# Side-chain changes in a nanobody against a virion protein

Target, a virion protein: MVELGYFSKTWVVDVTAASDVFANPGNGQTFMLRADRKIHIARSVDNNAEATTGDCLLLADEPASFAMEVGGSIAFILADGETDGKIFITQVN

Starting nanobody (numbered sequentially, not by an antibody scheme): QVQLQESGGGLVQPGGSLRLSCAASGSISSFSLMGWYRQPPGKQREWVATIRKSGRLVYADSVKGRFAISRDNAKNTVYLQMNDLKPEDTAVYYCNARLNGVQSWGQGTQVTVSS

The two are predicted to dock like this:
Amino acid sequence: MVELGYFSKTWVVDVTAASDVFANPGNGQTFMLRADRKIHIARSVDNNAEATTGDCLLLADEPASFAMEVGGSIAFILADGETDGKIFITQVN
Amino acid sequence: QVQLQESGGGLVQPGGSLRLSCAASGSISSFSLMGWYRQPPGKQREWVATIRKSGRLVYADSVKGRFAISRDNAKNTVYLQMNDLKPEDTAVYYCNARLNGVQSWGQGTQVTVSS
């Protein structure tokens, strides 16, 4: 059976100048991330990660796909000069 | 350069409880995360628990359900409530704070769980 739309959950989380994480909520393996601000991200094998302004930069509204291991997370932080915003993370499949 | 000072360690019997405190010399509200690590005798330092600026709490599997991290921003203090203590929880416990890759460590407080 082919799914024609997404029934996967989308999480909306705040992004600020203080780094935070989105933890794998279960057995999900592929996620799509979009932020409404310019942000830095870093993947981690656990939830104790910090993204820094030296990590990978993602532009506002530019989607990125990534895989997460069970127990993994993705860390994020605002790029310099940005105001607080939102990150939208969707489980794919 | 925030200075961190742990307190509340001591000797406790198995099954007992202990509350550790970590007082900071400045505001803790700016740190991305604060947390606790421990170093058991003869072993490397291991992560225990984290409280993030957002309020999100994360625990190592070995302490989940027994330990609780919390904070009081007005007192610039982070706490670790340790319940149902076991001999394997014996370690020097360290407080840690991070902001944009920069870490601050306390000097440690000894917790000993023994009959």
């Amino acid at each position: 059976m082919v799914e024609l739309g997404y029934f996967s959950k989308t999480w909306v989380v705040d992004v600020t100048a203080a780094s935070d994480v989105f933890a794998n909520p279960g057995n999900g393996q592929t996620f799509m991330l979009r932020a409404d601000r310019k942000i830095h991200i870093a993947r981690s094998v656990d939830n104790n990660a910090e993204a820094t302004t030296g990590d990978c930069l993602l532009l506002a509204d530019e989607p990125a796909s990534f895989a997460m291991e069970v127990g993994g997370s993705i860390a994020f932080i605002l790029a310099d000069g940005e105001t607080d915003g939102k990150i939208f993370i969707t489980q794919v499949n | 350069q925030v200075q961190l000072q742990e307190s509340g360690g001591g000797l406790v019997q198995p099954g007992g409880s202990l509350r550790l405190s970590c007082a900071a010399s400045g505001s803790i509200s700016s740190f991305s995360l604060m947390g606790w690590y421990r170093q058991p005798p003869g072993k490397q330092r291991e992560w225990v628990a984290t409280i993030r600026k957002s309020g999100r709490l994360v625990y190592a599997d070995s302490v989940k359900g027994r330990f609780a991290i919390s904070r009081d921003n007005a007192k610039n203090t982070v706490y670790l409530q340790m319940n149902d203590l076991k001999p394997e929880d014996t370690a020097v416990y360290y407080c840690n704070a991070r902001l944009n890759g920069v870490q601050s460590w306390g000097q440690g407080t000894q917790v000993t769980v023994s009959s």

All structures and binding outcomes here were computed rather than measured.

## R52S/S54K

The binder bearing R52S/S54K was predicted to fall far short of the baseline, then the starting design. In CDR2, Arg52 had formed a salt bridge with target Asp20, rested against Val21 and hydrogen-bonded to the backbone of Ser19, Asn47 and Ala49. Binder Ser54 had also hydrogen-bonded to Asp20. The mutant could not be placed reliably, but a serine at 52 would be too short to span those partners.

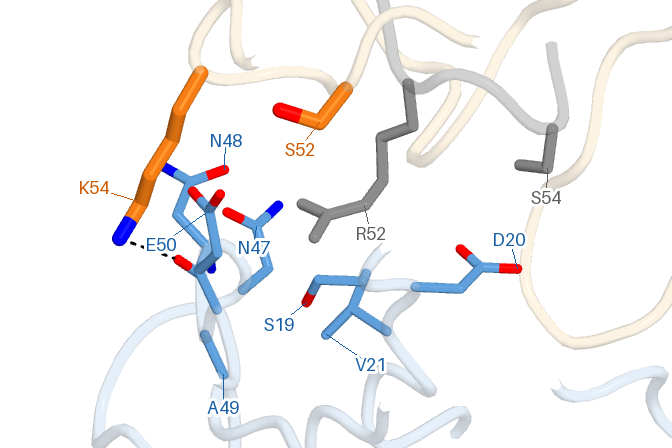
R52S/S54K near target Ser19 to Val21 and Asn47 to Glu50, with old side chains gray, new ones orange and target residues blue. Each close-up shows one of several predicted models, with close polar atoms joined by dashes; the text follows the consensus of the predictions, so the two can differ.

## R52Y/V58K

The R52Y/V58K mutant looked like a much worse binder than the baseline in the predictions. Tyrosine removed the charge that had paired with target Asp20, while lysine put a charge where CDR2's Val58 had leaned on target Asn47. No dependable pose emerged, and either change could have been responsible.

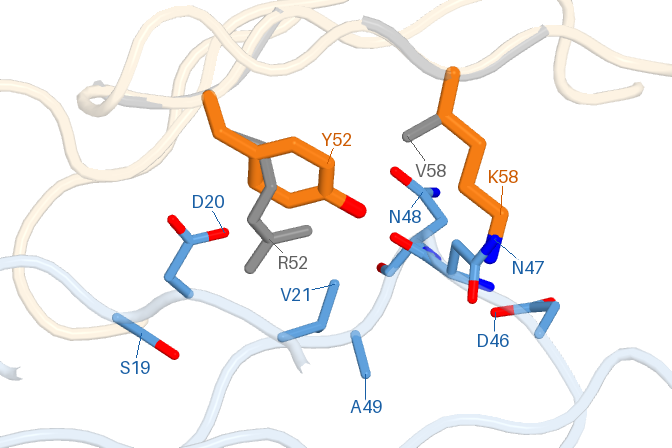
R52Y/V58K laid onto the baseline pose, near target Ser19 to Val21 and Asp46 to Ala49.

## S54N/R98I

The S54N/R98I mutant was predicted to bind far less tightly than the baseline. Binder Ser54 had hydrogen-bonded to target Asp20, and Arg98 in CDR3 had only grazed target Asn48 and Glu50. The binding mode became uncertain. Isoleucine may have been a poor neighbor for those polar residues, or asparagine may have fitted less well than serine.

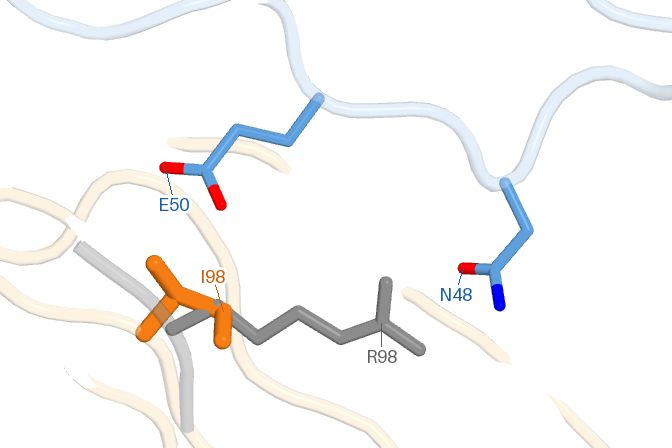
R98I laid onto the baseline pose, beside target Asn48 and Glu50.

## S32D/K53R

The binder carrying S32D/K53R greatly underperformed the baseline in the modelling. Ser32 in CDR1 had hydrogen-bonded to target Glu50 and the Ser19 backbone, and Lys53 in CDR2 had lain against target Ala18. The mutant had no trustworthy pose. Repulsion between the new aspartate and Glu50 was a plausible cause, since the accompanying change conserved charge.

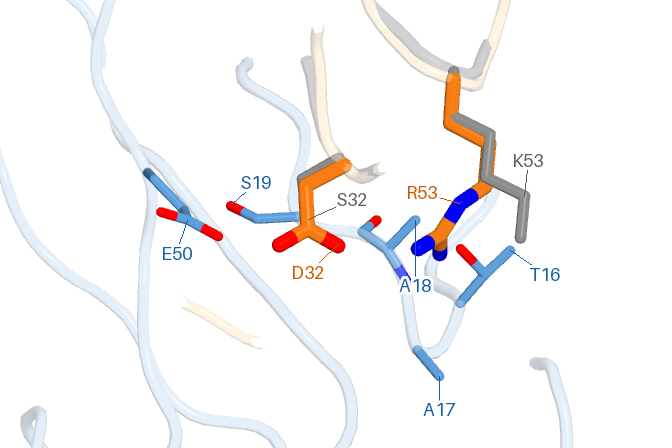
S32D/K53R laid onto the baseline pose, near target Thr16 to Ser19 and Glu50.

## S54A/R56V

The S54A/R56V mutant came out as a far poorer predicted binder than the baseline. Both CDR2 residues had engaged target Asp20, Ser54 by a hydrogen bond and Arg56 by a salt bridge, and Arg56 had also bonded to the target's Val21 backbone. Neither nonpolar replacement could offer those side-chain bonds, which may explain why no clear pose was found.

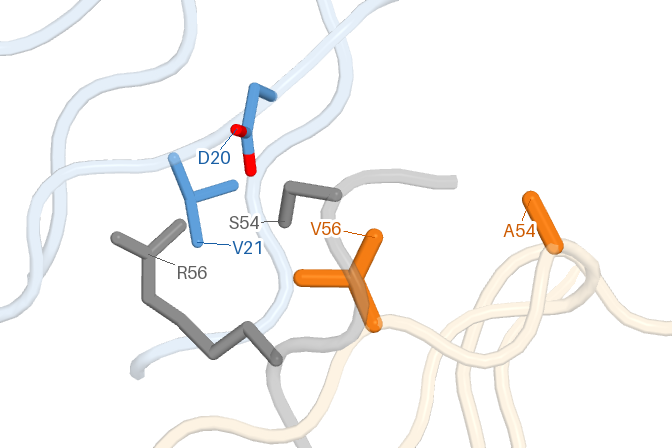
S54A/R56V beside target Asp20 and Val21.

## R52Y/R98K

The R52Y/R98K mutant was expected to bind much more tightly than the baseline, and replaced it. Binder Tyr52 gave up the arginine's salt bridge, but its ring lay against target Asp20 and Val21 and it kept a hydrogen bond to the Ala49 backbone. Where Arg98 had made only glancing contact, Lys98 hydrogen-bonded to the target's Asn48 backbone and settled against Glu50.

Binder Leu33 also met Glu50, and framework Tyr37 gained a hydrogen bond to target Asp46, while binder Ser32 let go of Ala18 and Ser19. Neither change could be credited alone. Since R52Y had also been part of R52Y/V58K, its partner evidently mattered: Lys98 may have helped, Lys58 may have hurt, or both.

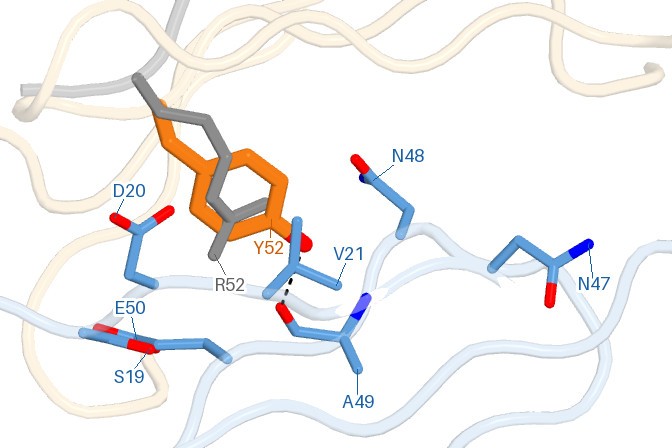
R52Y among target Ser19 to Val21 and Asn47 to Glu50.

## V58I/V102A

The binder bearing V58I/V102A outperformed the new baseline in the predictions, and both changes were kept. In that baseline, binder Val58 had touched target Val21, and the longer isoleucine reached both Val21 and Asn47. Position 102 in CDR3 made no consistent contact with either side chain. Better filling at 58 was the likelier explanation, although an indirect effect of Ala102 remained possible.

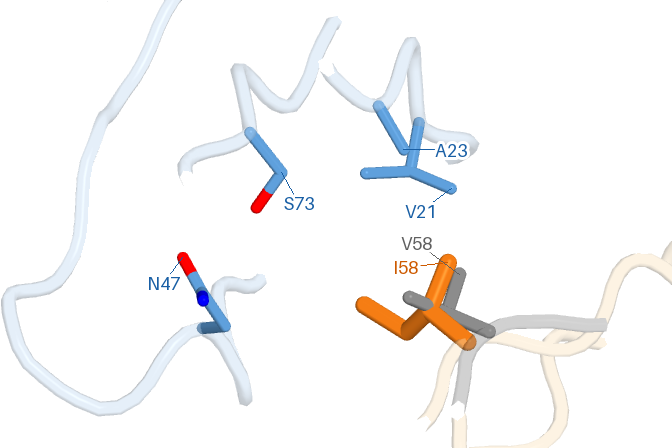
V58I near target Val21, Ala23, Asn47 and Ser73.

## L33S/I58A

The L33S/I58A mutant was modelled as a much weaker binder than the baseline. In CDR1, Leu33 had rested on target Asn48 and Glu50, whereas serine made no lasting contact. Binder Ala58 still met target Asn47 but no longer reached Val21. Binder Ser32 traded its packing against Glu50 for contacts with Ala18 and Ser19, and Tyr37 lost Asp46. Shrinking both hydrophobic side chains probably left the interface underfilled.

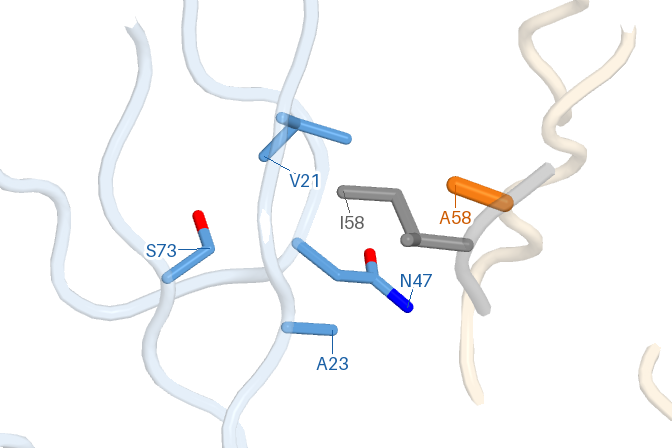
I58A near target Val21, Ala23, Asn47 and Ser73.

## Y52L/S54G

Predicted binding of the Y52L/S54G mutant was far weaker than that of the baseline. The nanobody adopted a different pose, with Leu52 against target Asn48 instead of Asp20 and Val21. The backbone of binder Gly54 hydrogen-bonded to target Asn47 and Asn48, whereas the serine had bonded to Asp20. Losing the flat ring and adding a flexible glycine may have loosened CDR2's hold on the Asp20 strand.

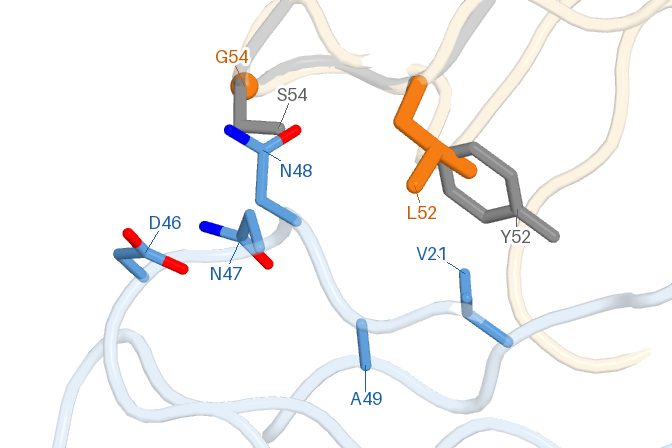
Y52L/S54G with the old binder laid onto the new pose, near target Val21 and Asp46 to Ala49.

## I58Q/K98H

The binder with I58Q/K98H was computed to trail the baseline by a wide margin. Glutamine put a polar group where binder Ile58 had covered target Val21 and Asn47. Histidine, shorter than lysine and mostly uncharged, seemed unlikely to reproduce Lys98's contacts with the target's Asn48 backbone and Glu50. Without a reliable pose, these remained inferences from the baseline.

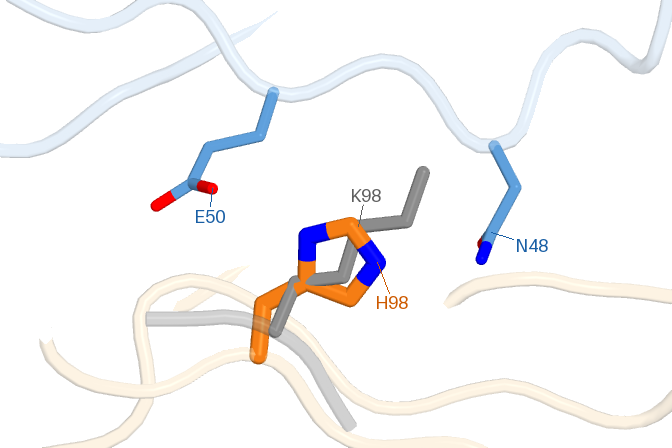
K98H laid onto the baseline pose, beside target Asn48 and Glu50.

## I58F/L99F

The I58F/L99F mutant looked like a worse binder than the baseline in the modelling. Binder Phe58 kept target Val21 and Asn47 and added Ala23, while Phe99 in CDR3, like the leucine before it, only brushed the target. However, binder Ser32 moved from Glu50 toward Ala18 and Ser19, and Leu33 lost Asn48. The added bulk may have nudged the nanobody off the target's Asn48 loop, costing more than the extra contact gave.

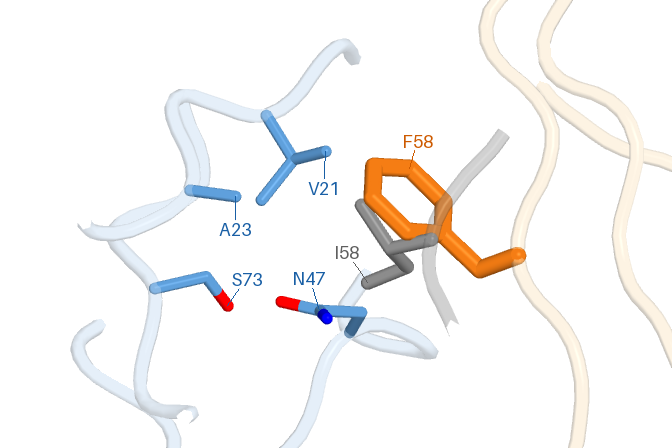
I58F near target Val21, Ala23, Asn47 and Ser73.

## Y52H/N100E

The Y52H/N100E mutant was predicted to hold the target far less tightly than the baseline, and its pose was unresolved. Histidine offered a smaller, more polar ring than binder Tyr52 had laid on target Asp20 and Val21. In CDR3, Asn100 had hydrogen-bonded through its backbone to target Glu50, so a glutamate there may have brought like charges together.

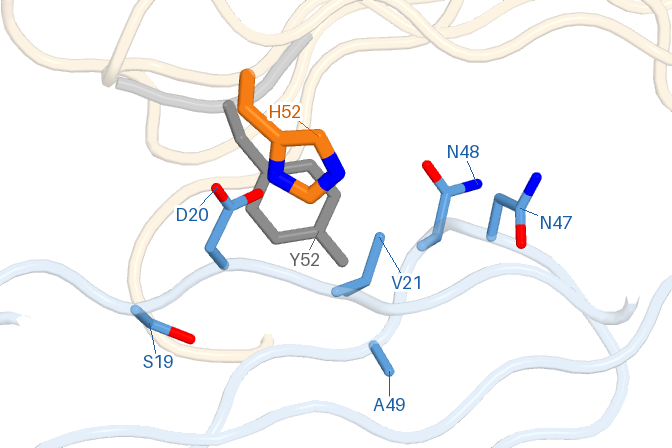
Y52H near target Ser19 to Val21 and Asn47 to Ala49.

## Y52F/L99R

The binder bearing Y52F/L99R was predicted to outperform the baseline and took its place. Phe52 stayed against target Asp20 and Val21 without the tyrosine's hydrogen bond to Ala49, suggesting that the ring mattered more than the hydroxyl. Binder Arg99 only skimmed target Glu50, though its positive charge may have suited this acidic surface.

Binder Leu33 gained contact with Ala49, and Thr50 with Asn48. Meanwhile, hydrogen bonds from binder Tyr37 to Asn48 and from Ser54 to Asp20 disappeared, as did Arg56's packing against Val21. These mixed shifts did not show which change brought the gain.

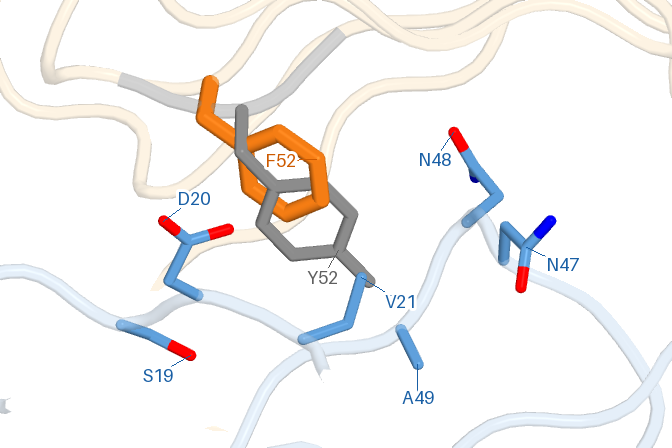
Y52F near target Ser19 to Val21 and Asn47 to Ala49.

## F52H/R56N

The F52H/R56N mutant appeared to be a much poorer binder than the baseline in the predictions. Binder His52 still lay against target Asp20 and Val21, and Asn56 kept the hydrogen bond to the Val21 backbone, but the salt bridge to Asp20 was gone. The return of the binder's Tyr37 and Ser54 hydrogen bonds did not compensate. The lost charge pair, the more polar ring or both probably accounted for the drop.

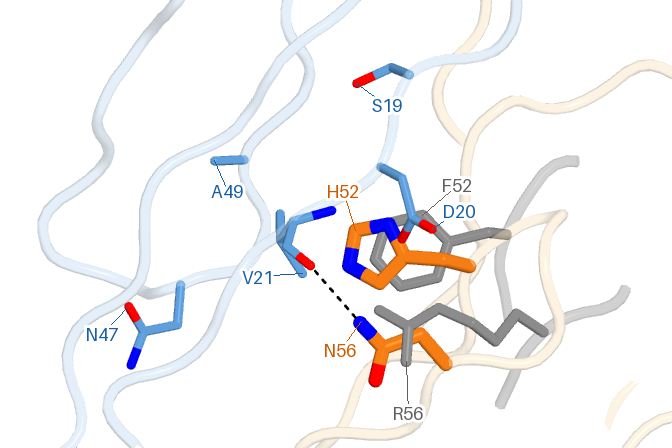
F52H/R56N near target Ser19 to Val21, Asn47 and Ala49.

## K98R/A102V

The K98R/A102V mutant, which restored two starting residues, was expected to bind much less tightly than the baseline and could not be positioned with confidence. Binder Lys98 had bonded to the target's Asn48 backbone and lain along Glu50, while Ala102 had scarcely met Glu50. Val102 had been tolerated in the R52Y/R98K design, so suspicion fell mainly on position 98, where arginine's broad head may fit less well than lysine's compact amine.

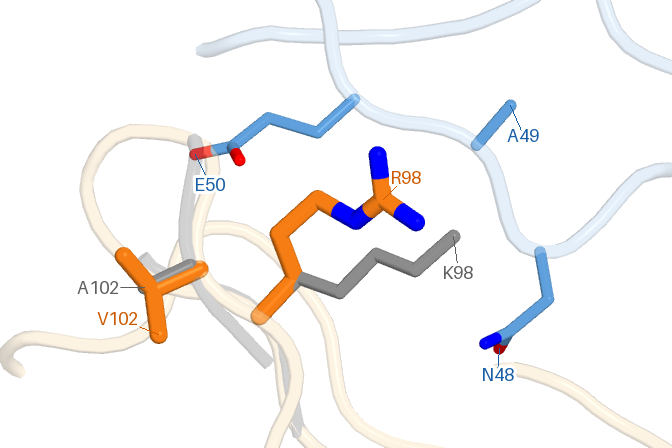
K98R/A102V laid onto the baseline pose, beside target Asn48, Ala49 and Glu50.

## S32D/G101L

The binder carrying S32D/G101L fell far below the baseline in predicted binding, with no credible pose. Both binder positions had hydrogen-bonded to target Glu50, Gly101 through its backbone. As in S32D/K53R, the aspartate may have repelled Glu50, and leucine may also have crowded or reshaped the CDR3 loop.

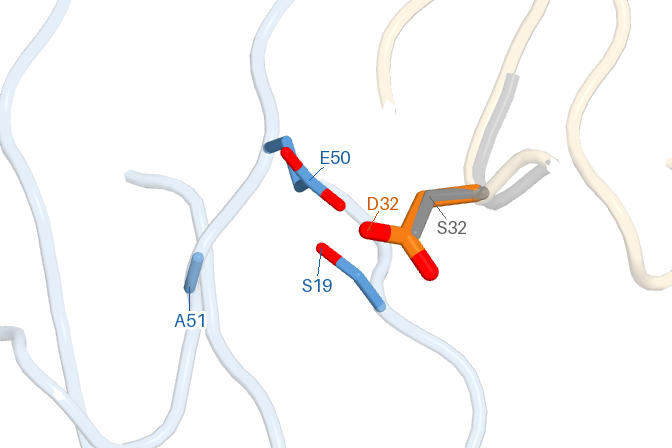
S32D laid onto the baseline pose, near target Ser19, Glu50 and Ala51.

## L33G/F52N

The L33G/F52N mutant was modelled as a far worse binder than the baseline. Binder Leu33 had covered target Asn48, Ala49 and Glu50, and Phe52 had covered Asp20 and Val21. No firm pose was obtained, probably because glycine and asparagine stripped nonpolar surface from both parts of the site at once.

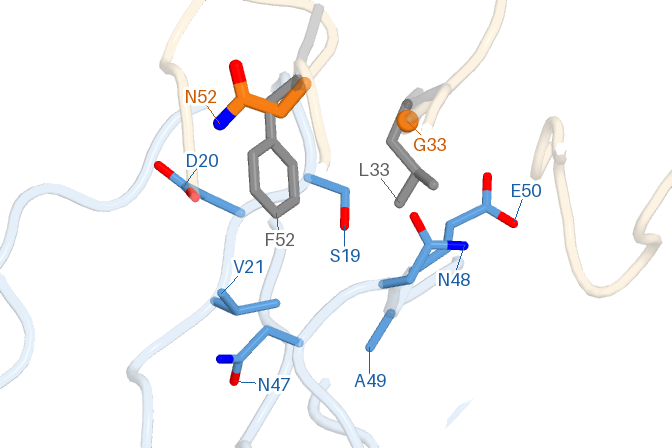
L33G/F52N laid onto the baseline pose, near target Ser19 to Val21 and Asn47 to Glu50.

## The resulting design

The best design overall came from the Y52F/L99R step and differed from the start by R52F/V58I/R98K/L99R/V102A. It was predicted to bind far better than the starting nanobody, with a confidently modelled interface.

Final sequence: QVQLQESGGGLVQPGGSLRLSCAASGSISSFSLMGWYRQPPGKQREWVATIFKSGRLIYADSVKGRFAISRDNAKNTVYLQMNDLKPEDTAVYYCNAKRNGAQSWGQGTQVTVSS

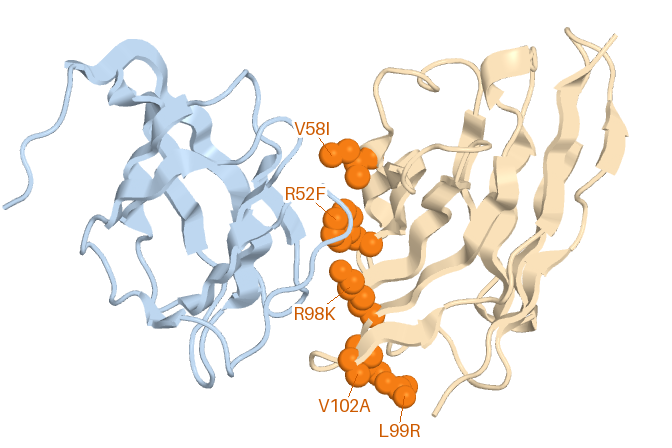
The whole final complex, with the target pale blue, the binder pale orange and side chains that differ from the start as orange spheres.

## What this target wants from a binder

The predictions favored a binder that held both the target's Asp20–Val21 strand and its loop from Asp46 to Glu50. On the strand, they favored phenylalanine or tyrosine at binder position 52, beside Arg56 for the salt bridge to Asp20. A medium-sized hydrophobic residue suited 58, with isoleucine lying against target Asn47 in the best design.

On the loop, they favored Leu33 across target Asn48 to Glu50, and lysine at binder 98 to reach the Asn48 backbone and Glu50. Binder Tyr37, Trp47, Thr50 and Asn96 also surrounded Asn48, though none was varied. Binder Ser32 and the backbones of Asn100 and Gly101 hydrogen-bonded to Glu50. Arg99 and Ala102 were peripheral, and their own contributions were uncertain.

The predictions disfavored mutants that put acidic residues near target Glu50, shrank binder position 33, removed the charge at 56, replaced Lys98 or enlarged Gly101. The same held for histidine or smaller non-aromatic residues at 52, and for tiny, polar or aromatic residues at 58. Every change was tested with a partner, so these preferences were inferences from pairs.